# Reviewing a minibinder designed against RecX

Target, the regulatory protein RecX from Pseudomonadota (possibly a single domain of it): MSSEDIAALRRAAIGLLARREHSRFELQHKLARRDDVCAEDITAVLDELEAERLLSDQRFAEVYAVSRLDRGYGPLRIGAELRTRGVSEALVSVILAGLDEDWQPCLSRFARKRFGESLDSDTRTRAKRYAFLRGRGFTMTQIDRLFRPRADD

Starting binder, 88 residues: MTYKEKVAKLAKEFDDFADEARAIGGGKEAKDAADKADAKEDAADDLAFKMIDENPKLSKLVGKLFDLLDVVENTYNLLKKKLEADDD

Predicted starting complex, target first:
Amino acid sequence: MSSEDIAALRRAAIGLLARREHSRFELQHKLARRDDVCAEDITAVLDELEAERLLSDQRFAEVYAVSRLDRGYGPLRIGAELRTRGVSEALVSVILAGLDEDWQPCLSRFARKRFGESLDSDTRTRAKRYAFLRGRGFTMTQIDRLFRPRADD
Amino acid sequence: MTYKEKVAKLAKEFDDFADEARAIGGGKEAKDAADKADAKEDAADDLAFKMIDENPKLSKLVGKLFDLLDVVENTYNLLKKKLEADDD
């Protein structure tokens, strides 16, 4: 209600955004940790920051997805993480589709670093590696392609 | 355990982990610690997802989990820098 309360919330929000991009939902919940803060004041601050383009779910999701992809996470995991942070399903779909040509090279790079240059292994080891990569959020099709030689081989 | 207790447990674990990471020099120890950072992120993300699904009014606890995820990300970045220094 008071202009001092709004100014304090805005300062806190800008401090968080200066360190990295946030989703609106993520920033809302961080600001909610403060004592004596009402939901209406948080909403007003977030609306101002979005209007000023200091807060953007799209920029957050783009930066987040690339960062997680570089750490060896697949589309299923990254999509779930974005949804947990309140990014809309429509935006998640667009972000993940924009990386369609990056998933398989990333998976190959990550798998070779994690398991070694030769991906050839016995059935038990392959099953353990498959389960590990499924946990990283890669699809069955992506993992199958990784372990299968080219059709002309 | 309650969600409050689970969040408090993760907070202590993440703070201890960050302290341990500062003492790590590099090499295999830093690589192993970076894998542990990934696992800690997964645990916090999974807990946040469950809390959001079950009770949207857990806003303060969800906010705490988002802060803890920043602690782990900072720790991961520290470990990554130690690994890059070894490559030089």

The site on RecX was mostly helical and rich in arginine. The binder's second helix lay along target Arg68, Arg71, Tyr73, Arg77, Glu81, Thr84, Arg85 and Arg136. Its third helix covered target Phe25, Glu26, His29, Lys30, Ala32 and Arg33, and also reached Arg20, Asp35, Arg71 and Arg85.

All structures were computed, and every statement about binding is a prediction drawn from the modelled interface, with nothing measured. Each mutant was built from and compared with the reference, meaning the best design up to that point. Changes always refer to binder positions.

## 1. N74S

With N74S, predicted binding was essentially unchanged. Binder Asn74, in the third helix, had no consistent contact with RecX, and neither did the smaller serine. Exchanging these polar side chains apparently gave the target little to respond to. The starting design remained the reference.

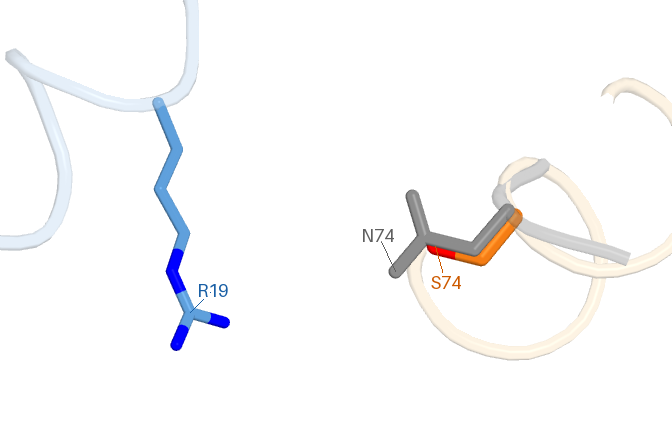
N74S near target Arg19, with the old side chain in gray, the new one in orange and target residues in blue. Dashes in these pictures mark polar contacts in a single prediction; a bond that most other predictions lack is treated as absent in the text.

## 2. F66W

F66W made the binder far less likely to bind, by the model. Binder Phe66, in the third helix, had nestled among target Phe25, Glu26, His29, Lys30 and Arg85. The tryptophan mutant could not be placed reliably on the target, so its contacts were unknown. A plausible reading is that these side chains enclosed a space that suited a phenyl ring but could not take the larger indole. Phe66 was kept.

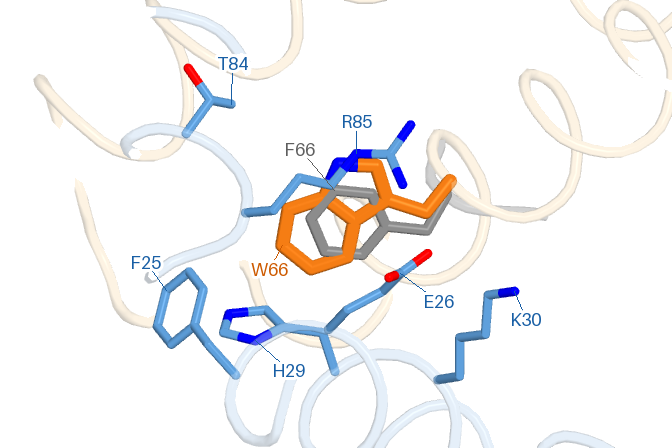
F66W among target Phe25, Glu26, His29, Lys30, Thr84 and Arg85.

## 3. D38I

The D38I change was computed to be highly unfavorable. From the second helix, binder Asp38 had formed salt bridges with target Arg71 and Arg136, and had both hydrogen-bonded to and rested against target Tyr73. Isoleucine kept only the packing on Tyr73. The salt bridges from binder Asp67 to target Lys30 and from binder Glu73 to target Arg71 also disappeared. A hydrocarbon side chain cannot pair with arginine, which probably accounted for much of the loss. The change was dropped.

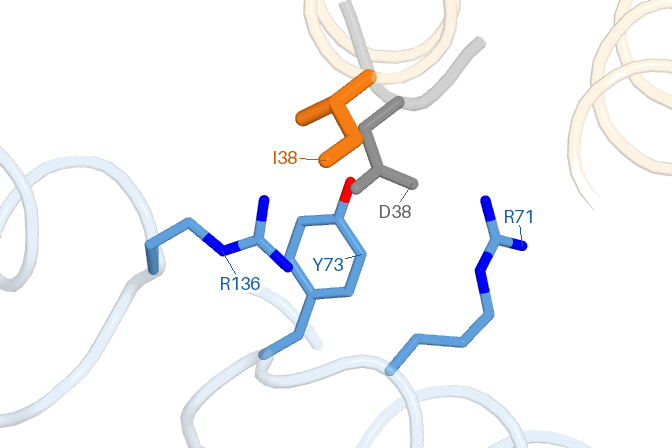
D38I beside target Arg71, Tyr73 and Arg136.

## 4. D45M

The modelled interaction got stronger with D45M. Binder Asp45, in the second helix, had made salt bridges with target Arg77 and Arg85, but it also sat close to the like charge of target Glu81. Methionine gave up the salt bridges and packed against Glu81 and Thr84 of the target. Relief of the repulsion, together with the reach of a flexible nonpolar chain, seems to have outweighed the lost ion pairs. This mutant became the reference.

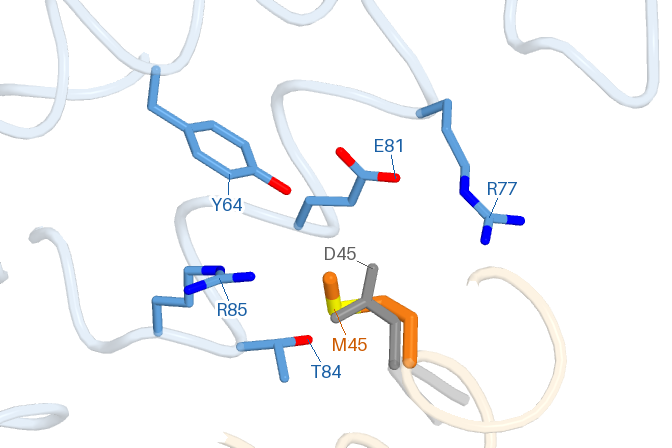
D45M with target Tyr64, Arg77, Glu81, Thr84 and Arg85.

## 5. I52L, D53S and G63E

Together, I52L, D53S and G63E greatly weakened the modelled interaction. In the binder's second helix, Ile52 had packed against target Phe25 and Thr84, while Asp53 had no lasting partner. Binder Gly63, in the third helix, had just grazed target His29, Lys30 and Arg33.

The mutant had no dependable binding arrangement. Glutamate may have been too large for the space left by glycine, or leucine may have fitted Phe25 less well, but the effects could not be separated. None of the three changes was kept.

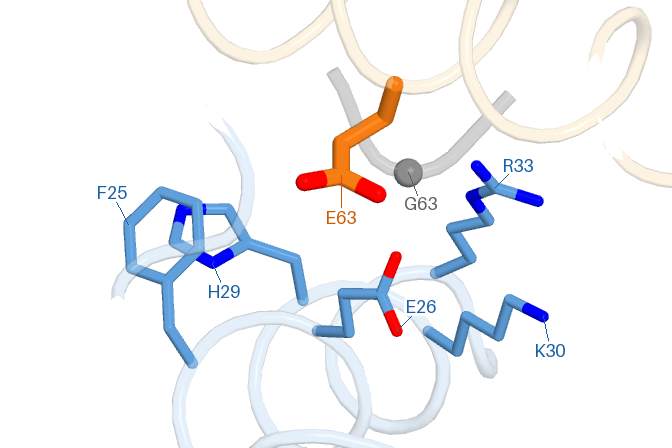
G63E near target Phe25, Glu26, His29, Lys30 and Arg33.

## 6. A48N

A48N was computed to be strongly unfavorable. Binder Ala48, in the second helix, only brushed target Thr84, and asparagine did the same, so the contacts did not explain the result. Asparagine favors helices less than alanine does and may have unsettled this stretch of the binder. Alanine stayed.

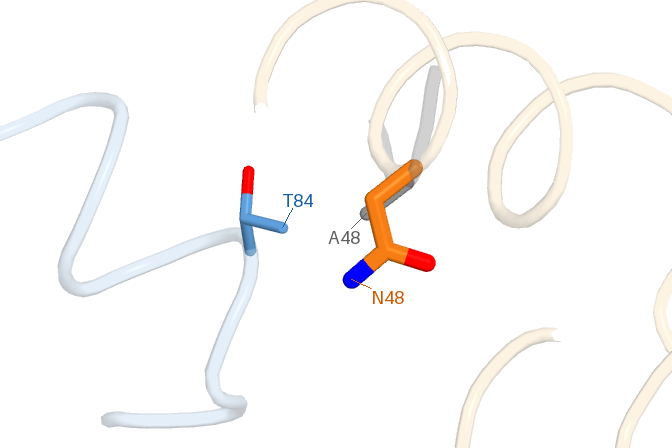
A48N next to target Thr84.

## 7. D42Q, F49E and D70Q

A mutant combining D42Q, F49E and D70Q was much less likely to bind, according to the model. In the binder's second helix, Asp42 had formed a salt bridge with target Arg77, and Phe49 had only light contact with target Thr84 in this reference. Binder Asp70, in the third helix, had paired with target Arg20 and Lys30, despite lying near target Glu26.

The model found no convincing placement for the mutant. Neutralizing acids that faced basic residues was a plausible cause, though this mutant alone could not assign it to any one change. The reference stood.

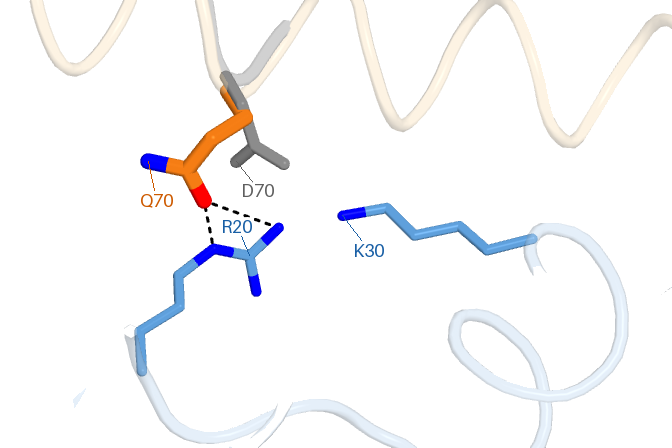
D70Q facing target Arg20 and Lys30.

## 8. D38N

Under D38N, the modelled interaction became far weaker. The salt bridges from binder Asp38 to target Arg71 and Arg136 gave way to a hydrogen bond with Arg71, and binder Lys60 lost its packing against target Arg33. Asparagine has nearly the shape of aspartate but no charge. Taken with D38I, this suggested that the position needed the negative charge, and that neither packing nor neutral hydrogen bonding could replace it. Asp38 was retained.

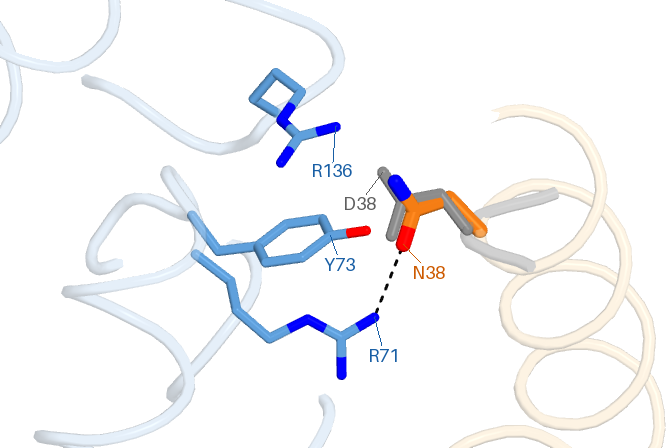
D38N beside target Arg71, Tyr73 and Arg136.

## 9. D42P

By the model, D42P left the binder less likely to bind. Binder Asp42 had held a salt bridge with target Arg77, whereas proline made only glancing contact with that residue. Proline also lacks the backbone amide hydrogen that a helix uses for hydrogen bonding. The cost could therefore have come from the lost charge, from strain in the second helix, or from both. The change was not carried forward.

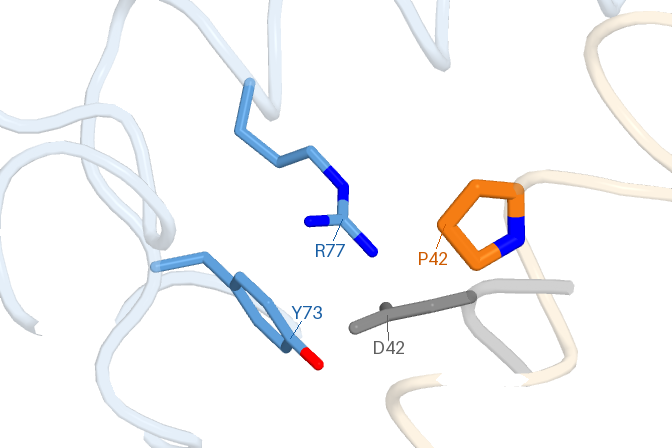
D42P near target Tyr73 and Arg77.

## 10. F49E

On its own, F49E was computed to be highly favorable. Binder Phe49 and the glutamate that replaced it both touched target Thr84 only lightly, so local contacts did not account for the gain. The difference appeared elsewhere, as Leu58 in a binder loop came to pack against target Gln28, His29 and Ala32.

The binder may have settled slightly differently, and an added negative charge may have suited the basic site. The result also implied that the loss in mutant 7 involved D42Q, D70Q or both. The new reference carried D45M and F49E.

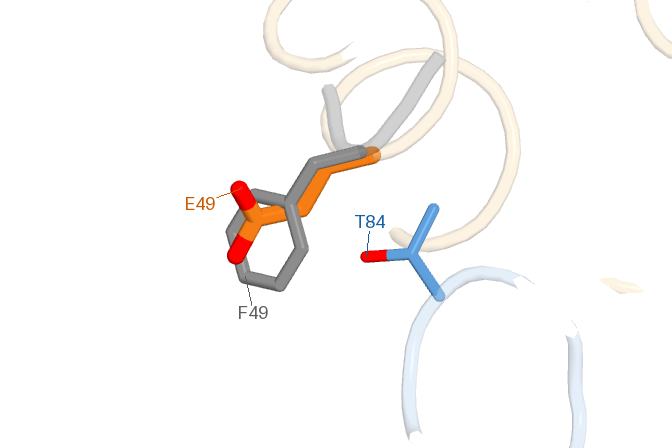
F49E next to target Thr84.

## 11. K80R

K80R made no appreciable difference to predicted binding. At this position late in the binder's third helix, neither lysine nor arginine engaged the target consistently. The swap preserved the positive charge and lay away from the interface, which probably explained the lack of effect. The reference kept Lys80.

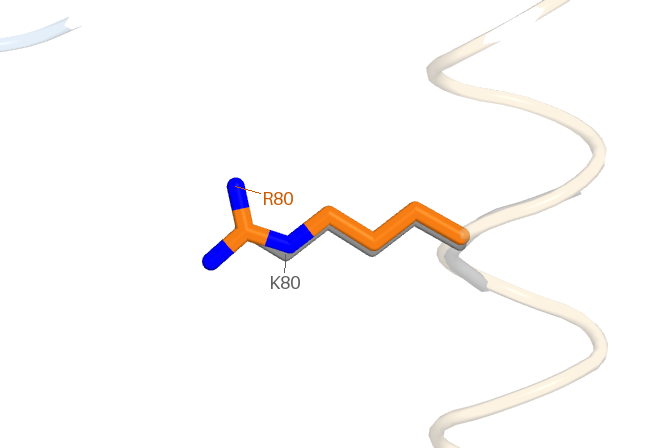
K80R, with no target residue close enough to be drawn.

## 12. K60E

The modelled interaction weakened sharply with K60E. Binder Lys60, early in the third helix, had lain against target Ala32 and Arg33 and formed a salt bridge with target Asp35. Glutamate kept only the contact with Arg33. Binder Leu58 also came away from target Ala32, and binder Asp67 stopped packing against target Lys30.

Although the site was basic overall, this edge held an acid, and reversing the charge probably turned attraction into repulsion. The shorter side chain may also have covered Ala32 less well. Lys60 stayed.

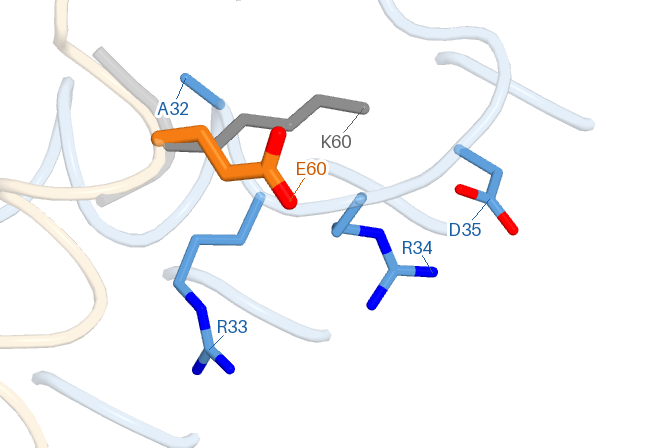
K60E with target Ala32, Arg33, Arg34 and Asp35.

## 13. Y3D, A39D and D53N

The combination of Y3D, A39D and D53N was more likely to bind, by the model. Position 3 lay in the binder's first helix, and positions 39 and 53 in its second. None had a persistent target contact before or after, so direct contacts offered no explanation. The binder became slightly more negative overall, which may have helped near so many arginines, but no single change could be credited. All three entered the reference.

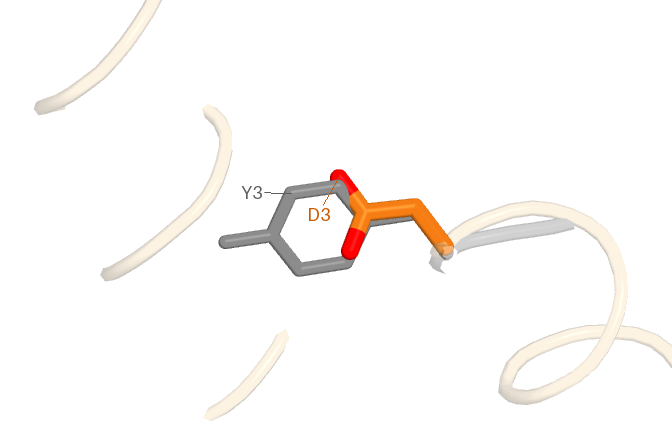
Y3D, with no target residue near enough to be shown.

## 14. E49Q, L69P and Y76F

Introducing E49Q, L69P and Y76F was computed to be very unfavorable. Binder Glu49 had skimmed target Thr84. In the third helix, binder Leu69 had slight contact with target Arg85, and binder Tyr76 had packed against target Arg71.

No trustworthy complex emerged for the mutant. A proline in the middle of the helix bearing Phe66, Asp67 and Asp70 was the most obvious suspect, although losing the charge at 49 or the hydroxyl at 76 could have contributed. The set was discarded.

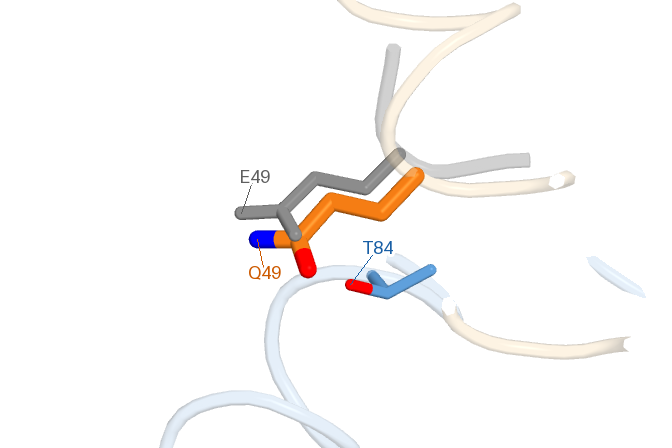
E49Q next to target Thr84.

## 15. E73P

E73P made binding far less likely in the model. Binder Glu73, in the third helix, had no stable target contact in this reference, and proline just reached target Arg71. Binder Asp35, Asp42 and Glu49 even gained packing against target Arg114, Arg77 and Thr84, respectively. The contacts thus did not explain the loss, and distortion of the helix or removal of a negative charge were possible causes. The reference was unchanged.

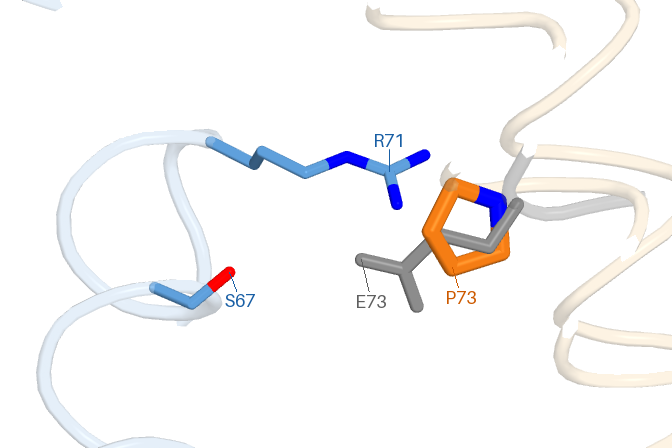
E73P near target Ser67 and Arg71.

## What RecX wants from a binder

The best design was mutant 13, carrying Y3D, A39D, D45M, F49E and D53N. Its interface was modelled with confidence, and it was predicted to be far more likely to bind than the starting design.

Final binder: MTDKEKVAKLAKEFDDFADEARAIGGGKEAKDAADKADDKEDAAMDLAEKMINENPKLSKLVGKLFDLLDVVENTYNLLKKKLEADDD

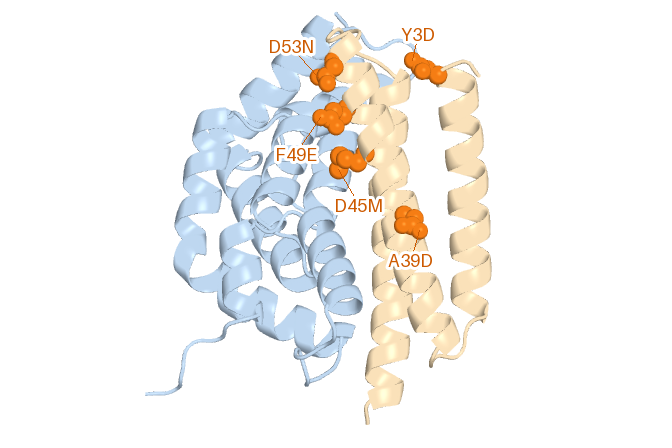
The final complex, with RecX in pale blue, the binder in pale orange and side chains that differ from the start as orange spheres.

The predictions favored acidic side chains facing the target's basic residues. The clearest case was binder Asp38, paired with target Arg71 and Arg136, followed by binder Asp42 with target Arg77. Binder Asp35 also paired with target Arg114, Glu41 with Arg68 and Arg71, Asp67 with Lys30 and Arg33, and Asp70 with Arg20 and Lys30, though none of these was changed alone.

Local surroundings qualified that preference. The model favored methionine over aspartate at binder position 45, beside target Glu81, and lysine over glutamate at 60, over target Ala32 and Arg33. At the marginal position 49, it preferred glutamate to phenylalanine.

Nonpolar packing centred on binder Phe66, with binder Ile52 against target Phe25, Leu58 and Val62 against target His29, and Tyr76 against target Arg71. The predictions argued against enlarging Phe66 to tryptophan, neutralizing Asp38, replacing Ala48 with asparagine, or putting proline into either interface helix.